The surface this nanobody covers on the bacterial ribosomal protein bL25 (its L25 domain) takes in the N-terminal strand, a patch of valines and alanines beside an aspartate, and the C-terminal tip with its neighbouring lysines. All structures and binding changes here are a model's predictions, not observations.

Target: MAESTIIKLNAKERETDKNPRQIRAQGFIPATVYGKGMDSKNVQICAHEFEMSTRNNRDAVFELNVGSEKYNVVIQELQKNYSTNQVLNIEFKLA

Starting nanobody: DVQLVESGGGLVQPGGSLRLSCAASESILSLRFVAWYRQGPGEQRELVAVIFPTGATNYADSVKGRFTISRDNAKNMVYLLMSNLRPEDTAVYYCNRSADSPWGQGTQVTVSS

Predicted complex (target, then binder):
Amino acid sequence: MAESTIIKLNAKERETDKNPRQIRAQGFIPATVYGKGMDSKNVQICAHEFEMSTRNNRDAVFELNVGSEKYNVVIQELQKNYSTNQVLNIEFKLA
Amino acid sequence: DVQLVESGGGLVQPGGSLRLSCAASESILSLRFVAWYRQGPGEQRELVAVIFPTGATNYADSVKGRFTISRDNAKNMVYLLMSNLRPEDTAVYYCNRSADSPWGQGTQVTVSS
Repeated sequence: MAESTIIKLNAKERETDKNPRQIRAQGFIPATVYGKGMDSKNVQICAHEFEMSTRNNRDAVFELNVGSEKYNVVIQELQKNYSTNQVLNIEFKLA
Repeated sequence: DVQLVESGGGLVQPGGSLRLSCAASESILSLRFVAWYRQGPGEQRELVAVIFPTGATNYADSVKGRFTISRDNAKNMVYLLMSNLRPEDTAVYYCNRSADSPWGQGTQVTVSS
């Protein structure tokens, strides 16, 4: 069983002038970060970076870098279009 | 609601080893993950190691290669084997199922010559 380090991902705050389909068309995945002690935060993550980091493995801890803030999170839910294999939405919970 | 209780801390010399235990009140397979955290003097609590029901594990860079998280599903136990300990590892160690859940008392690890 391979020992792995917490995976670093870059995220940015969700663009408020675009709907989720427009965000995905630009190569991003809309996502939410939530947990006790923080307000829910809407972010977006480069789809390519996410795929390279996960290789379809959902059981990992991620360090999300959102501007100057860092969050250690786990994927709580991941929504995917199984016809296209496109990741549509990610819910990250503080770890 | 699953309760997690830490034990096994103590005073140890640099380079030494110590195994921490986390006893769960119910099956740990019902949890999304179990993790060890630590808080050093005057520091914020930080994530150290995580184990998932699948057996997958993740470690903070600062402990990778020195610490090993493991579990015994039959006994509802999660362990943290700490090797090659350094003074910087001095902290209260907590196990929890997320940062959201109430924290236990923790177990003190002191690494000092």

Residues are numbered sequentially along each chain, not by an antibody scheme. Each mutant changes the nanobody and is compared with the parent, the best design up to that point.

Problem: Is F52W, in CDR2, an upgrade over the starting design?

Solution: Yes, it is a predicted upgrade and becomes the parent. Tryptophan lies against the same target residues as phenylalanine, D59, A60 and V74, and its larger ring may cover them more fully. Elsewhere, binder D100 gains packing on target K93, while binder T54 loses its hydrogen bond to D59.

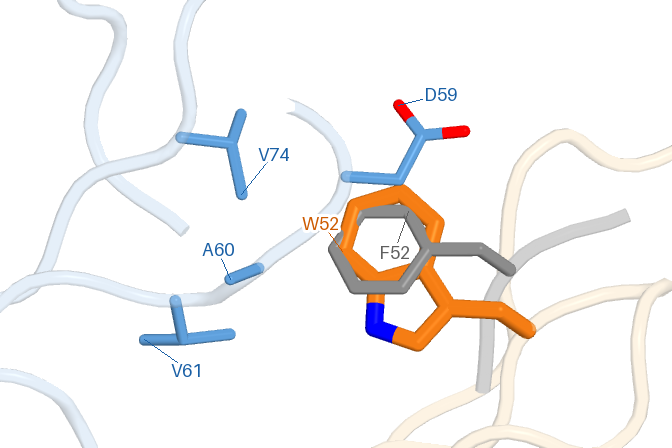
F52W beside target D59, A60, V61 and V74, with the old side chain gray, the new one orange and the target's residues blue. Each close-up shows one of several predicted models, with close polar atoms joined by dashes; some don't hold up in repeat predictions, and the text doesn't count them.

Problem: What does N58Q, in CDR2, do to the interaction?

Solution: It tightens the modelled interaction and is carried forward. Glutamine keeps asparagine's packing on target A60 and V61 and its hydrogen bond to the V61 backbone, but gives up the one to target S4. Binder A99 also settles against target L94. The longer amide may fit more comfortably, though the contacts offer no clear explanation.

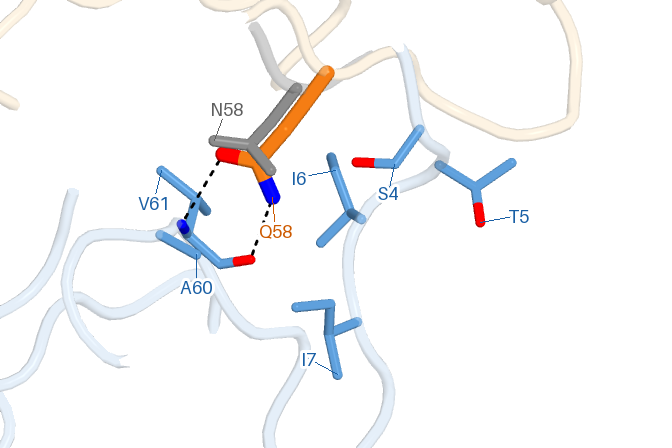
N58Q with target S4, T5, I6, A60 and V61.

Problem: Would the CDR2 mutant A56L bind more weakly than the parent, or more strongly?

Solution: More weakly, by prediction. Alanine only grazes target A2, whereas leucine packs on A2 and A60, and binder T57 gains a hydrogen bond to A2. However, binder R32 loses its salt bridge to target D59 and its hold on V74 and I75. The added bulk seems to cost more than it brings.

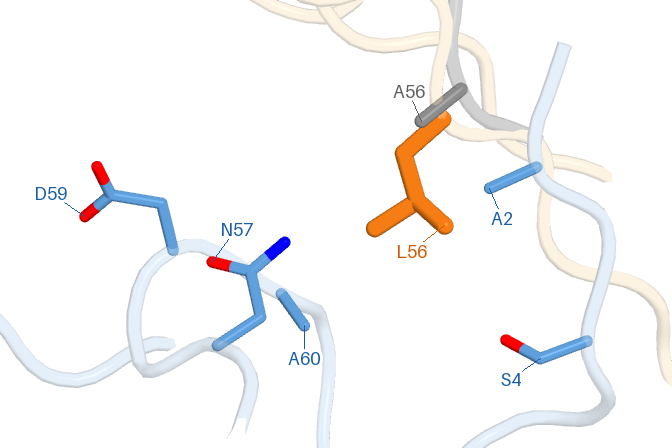
A56L with target A2, S4, D59 and A60.

Problem: Do F33Y in CDR1 and D100N in CDR3 together make a better binder?

Solution: Yes, the pair is predicted to bind better and becomes the parent. Tyrosine packs on target V74 and A95, as phenylalanine does. Asparagine gives up aspartate's salt bridge to target K93 but stays against K36 and K93, and hydrogen-bonds to the L94 backbone as well as that of K36. An amide can donate hydrogen bonds, which may suit this exposed backbone. Binder A99 trades packing on L94 for a backbone hydrogen bond with target A95. This mutant alone cannot divide the credit.

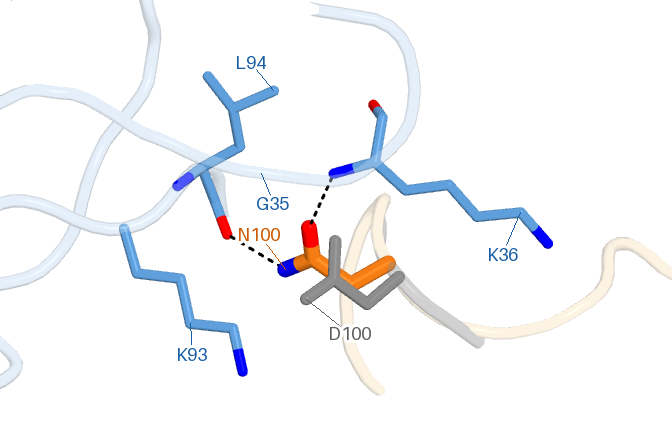
D100N with target G35, K36, K93 and L94.

Problem: Do W52R and Q58V, both in CDR2, impair binding?

Solution: Yes, predicted binding is severely impaired. The model cannot place this mutant with confidence, so there are no new contacts to read. The changes remove both the ring over target D59, A60 and V74 and the amide that bonds to the V61 backbone, and either loss could matter.

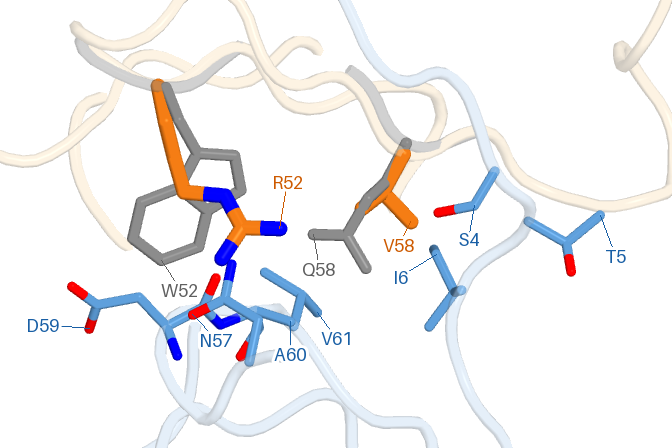
W52R and Q58V laid onto the parent's pose, near target S4, D59, A60 and V61.

Problem: Does W52R by itself favour or disfavour binding?

Solution: It disfavours binding in the model. Arginine touches target A60 and hydrogen-bonds to the D59 backbone, but forms no salt bridge and leaves V74, so it seems a poor substitute for a broad ring. The drop is smaller than for the pair, suggesting that Q58V adds to the damage there.

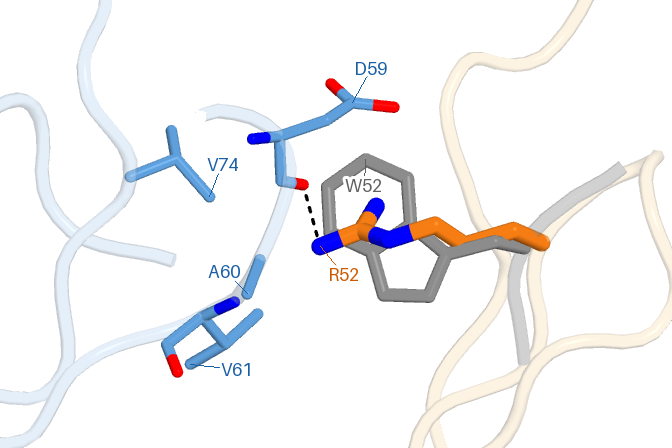
W52R with target D59, A60, V61 and V74.

Problem: Is Y33A in CDR1 with G55Y in CDR2 an upgrade?

Solution: No, it is a steep predicted downgrade, with no reliable bound structure. Alanine removes the ring that rests on target V74 and A95, while tyrosine adds bulk where glycine just brushes target M1 and A2. Either could be responsible.

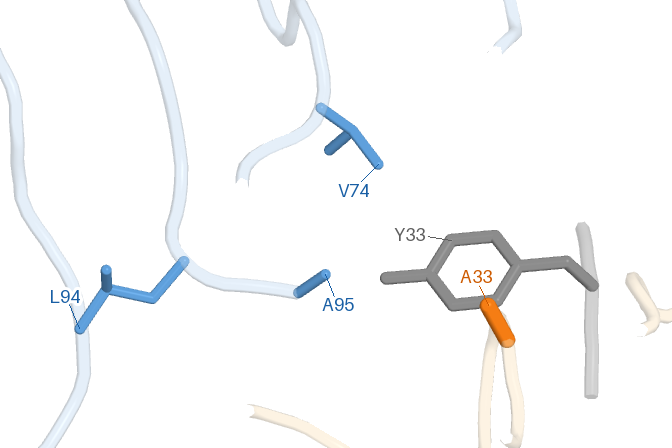
Y33A with target V74, L94 and A95.

Problem: What does S98G, in CDR3, do to the interaction?

Solution: Nothing notable: the predicted interaction holds, and the parent stays. Serine skims target L94 and A95, and glycine skims only A95, so this side chain appears to contribute little.

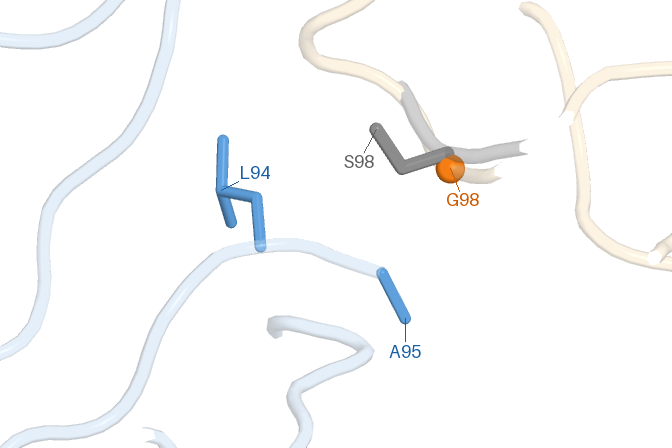
S98G with target L94 and A95.

Problem: Would the CDR1 mutant V34I bind more weakly or more strongly?

Solution: Probably neither, as the model rates it roughly equal to the parent, which is retained. Neither valine nor isoleucine makes lasting contact with the target, and the nanobody seems to accommodate the extra carbon.

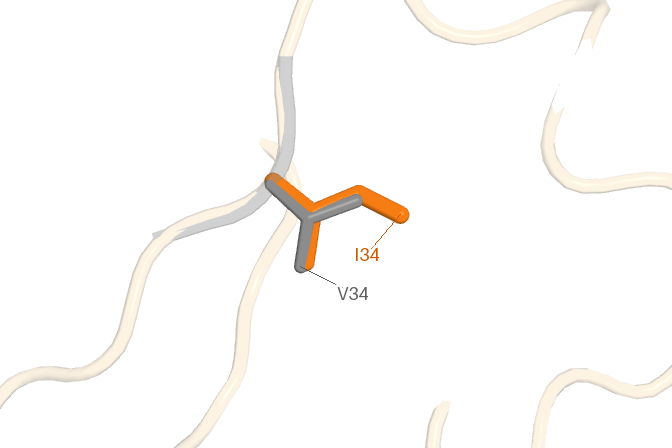
V34I, with no target residue close enough to be drawn.

Problem: Does T54S, in CDR2, make a better binder?

Solution: No, the two are computed to be on par, so threonine stays. It has no stable target contact in the parent, and serine only brushes target M1. Dropping a methyl group while keeping the hydroxyl apparently matters little.

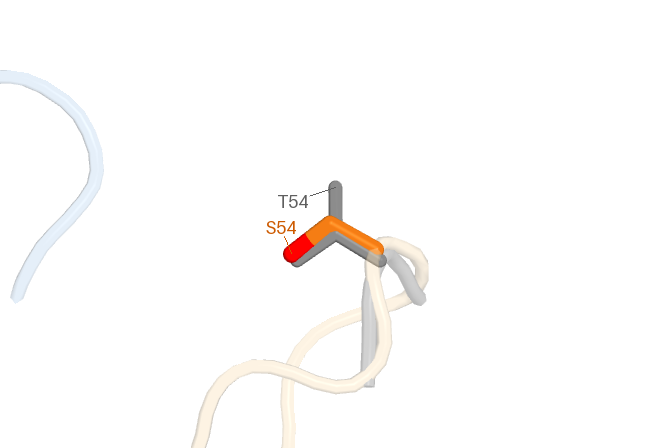
T54S, with no target residue near enough to show.

Problem: Do Y59S in CDR2 and S98L in CDR3 impair binding?

Solution: Yes, the predicted loss is large. Serine at 59 keeps the backbone hydrogen bonds with target S4 and I6 but loses tyrosine's packing on E3. Leucine at 98 hardly reaches target A95. Although binder Q58 gains packing on I6, binder Y37 and A99 let go of A95, and N100 leaves target K93. The grip on the C-terminal tip seems to loosen, but the blame cannot be assigned to one change.

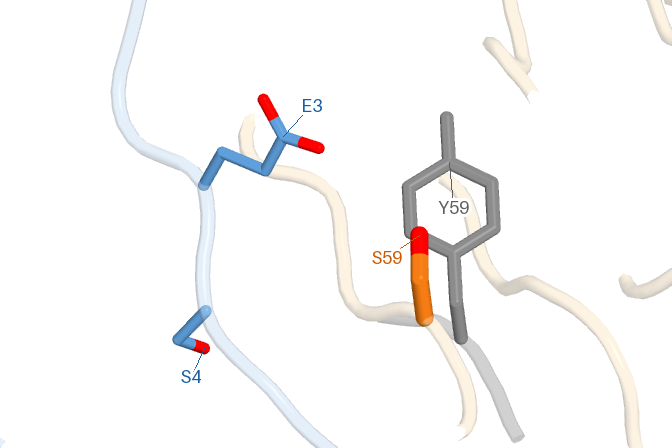
Y59S with target E3 and S4.

Problem: Does R32H, in CDR1, favour or disfavour binding?

Solution: It is predicted to disfavour binding. Arginine forms a salt bridge with target D59, packs on V74 and hydrogen-bonds to the I75 backbone. Histidine only just reaches D59, probably because it is shorter and mostly uncharged.

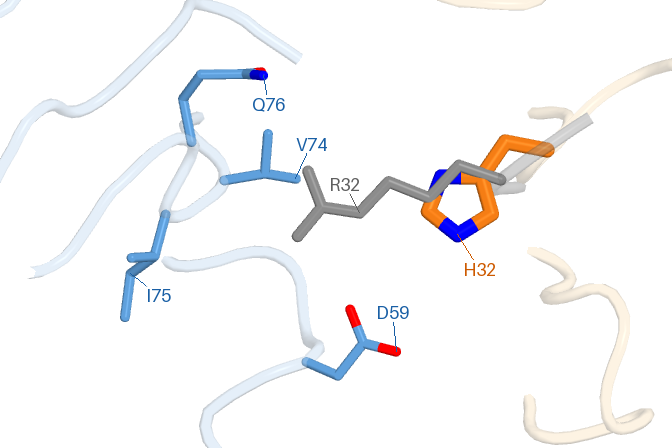
R32H with target D59, V74, I75 and Q76.

Problem: Is the CDR2 pair W52K and T57N an upgrade?

Solution: No, it is a computed downgrade. Lysine merely grazes target D59 and A60 and leaves V74. Asparagine keeps the backbone pairing with target S4 but not with A2, while binder K64 gains packing on S4. The lysine echoes W52R, suggesting that positive charge cannot replace the ring, though T57N may also contribute.

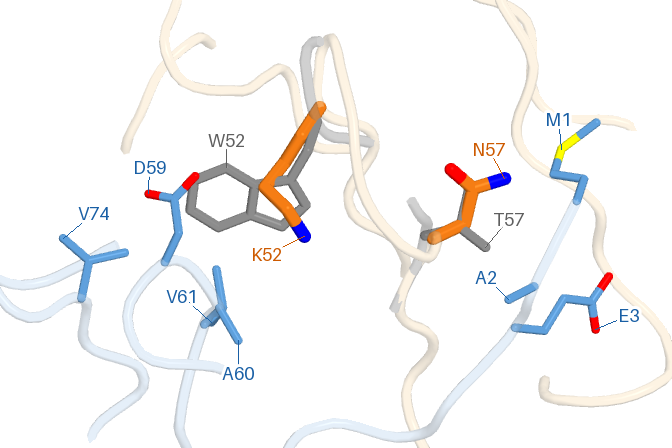
W52K and T57N with target A2, E3, D59, A60 and V74.

Problem: What does T54V, in CDR2, do to the interaction?

Solution: It loosens the predicted interaction. Neither residue holds a target contact, so the interface does not explain this. Since serine is tolerated, the hydroxyl may help shape the loop or keep it solvated.

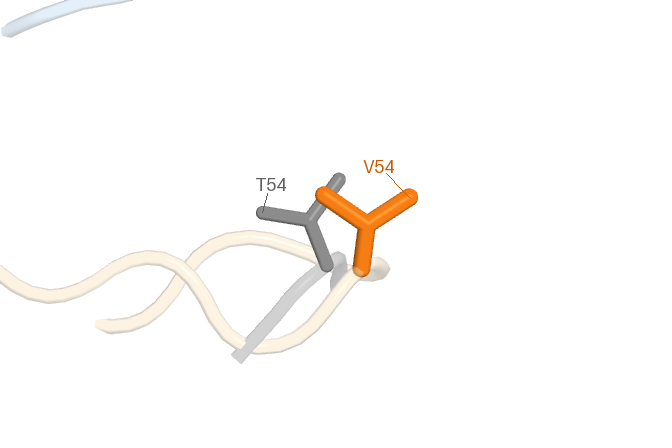
T54V, with no target residue within drawing range.

Problem: Would the CDR2 mutant G55V bind more weakly or more strongly?

Solution: More weakly, the model expects. Valine packs on target M1, where glycine only skims M1 and A2, yet the added contact does not pay. Glycine may allow a turn that a branched residue strains, which would also fit the outcome of the mutant containing G55Y.

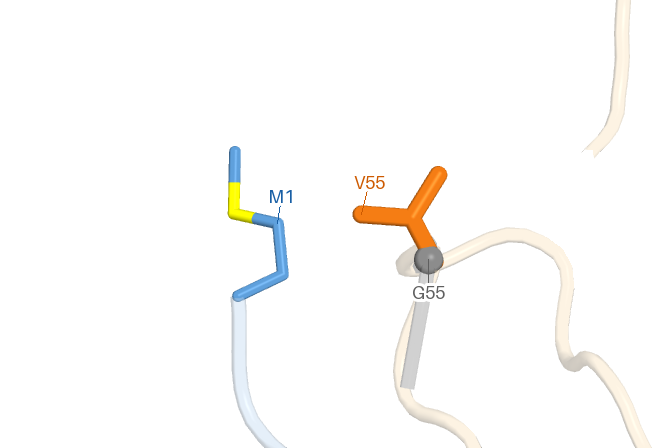
G55V with target M1.

Problem: Do Y59I in CDR2 and N100K in CDR3 make a better binder?

Solution: No, they make a poorer one by prediction. Isoleucine keeps contact with target E3 and S4 but loses the backbone bond to I6. Lysine abandons asparagine's contacts with target K36, K93 and L94, perhaps repelled by the lysines there. Binder Q58 picks up target T5 and I6, but binder D61 loses its salt bridge to K8, and A99 its bond to A95. Either change may contribute.

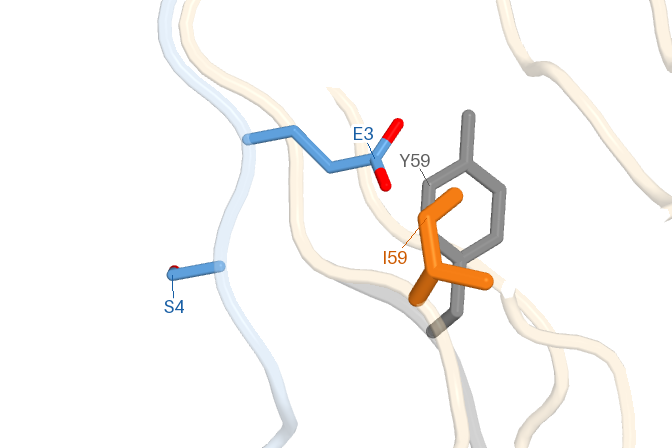
Y59I with target E3 and S4.

Problem: Does reverting CDR1 with Y33F impair binding?

Solution: No, predicted binding is left intact, and the parent stays. Both rings pack on target V74 and A95, although binder W52 slips off V74 and N100 off K93. The hydroxyl looks dispensable, which points to D100N as the likelier source of the earlier paired gain.

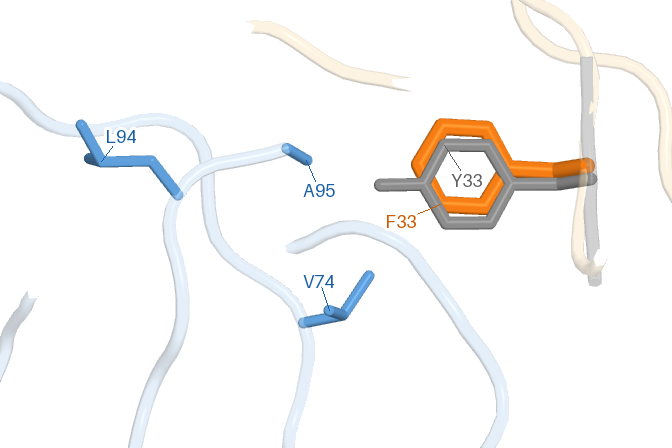
Y33F with target V74, L94 and A95.

Problem: Does reverting CDR2 with W52F favour or disfavour binding?

Solution: It does neither in the model, and tryptophan is kept. Phenylalanine packs on target A60 but no longer on D59 or V74, and binder R32 loses its salt bridge. The contacts do not explain the tie. Tryptophan's earlier advantage may depend on the surrounding sequence.

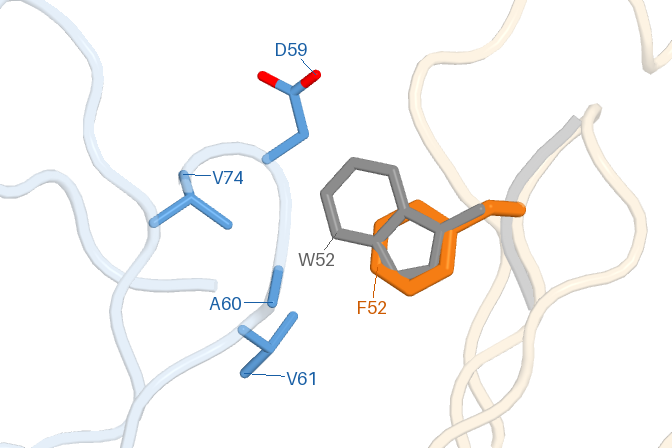
W52F with target D59, A60, V61 and V74.

Problem: Is Y33M in CDR1 with W52M in CDR2 an upgrade?

Solution: No, it is a large predicted downgrade. Methionine at 33 keeps target A95 but shifts from V74 to V61, and methionine at 52 holds only A60. Neither now covers V74. Flexible hydrophobic chains seem unable to stand in for both rings at once, though their separate costs are unknown.

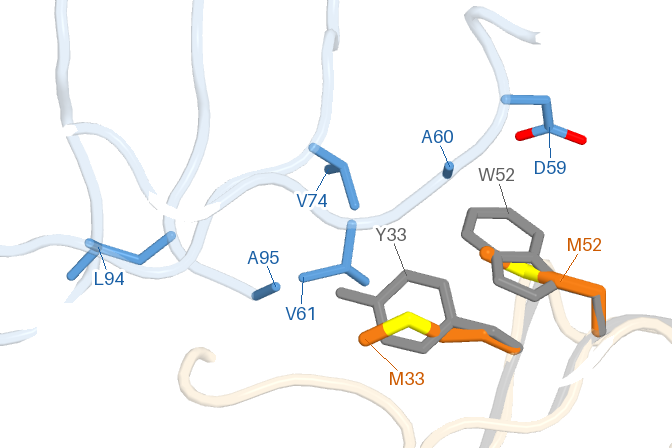
Y33M and W52M with target D59, A60, V61, V74, L94 and A95.

The best design overall carries F33Y, W52 in place of F52, N58Q and D100N. It is predicted to bind far better than the start, with a confidently modelled interface.

Final nanobody: DVQLVESGGGLVQPGGSLRLSCAASESILSLRYVAWYRQGPGEQRELVAVIWPTGATQYADSVKGRFTISRDNAKNMVYLLMSNLRPEDTAVYYCNRSANSPWGQGTQVTVSS

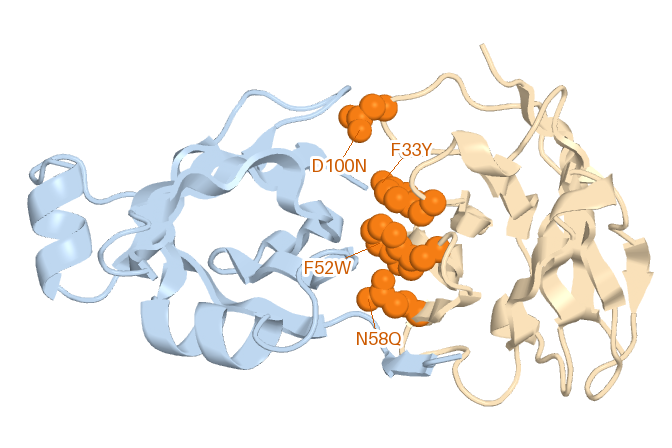
The final complex, with the target pale blue, the binder pale orange and the side chains that differ from the start as orange spheres.

The predictions favour aromatic rings at binder positions 33 and 52, over target A60, V74 and A95. Tyrosine or phenylalanine serves at 33, and tryptophan or phenylalanine at 52. Beside them, the model prefers arginine at 32 to reach target D59 and the I75 backbone, glutamine at 58 against V61, and apparently a neutral amide at 100 for the backbones of K36 and L94.

Binder T57 and Y59 pair with the target's N-terminal segment through their backbones, and tyrosine is the safest choice at 59, although its replacements come only in pairs. Framework residues Y37, L47, V50, D61 and K64 complete the modelled interface but are untested. Positions 34 and 98 tolerate the small changes tried alone.

The predictions argue against a positive charge at 52 and possibly 100, added bulk at 55 or 56, losing the hydroxyl at 54, and giving up both aromatic rings.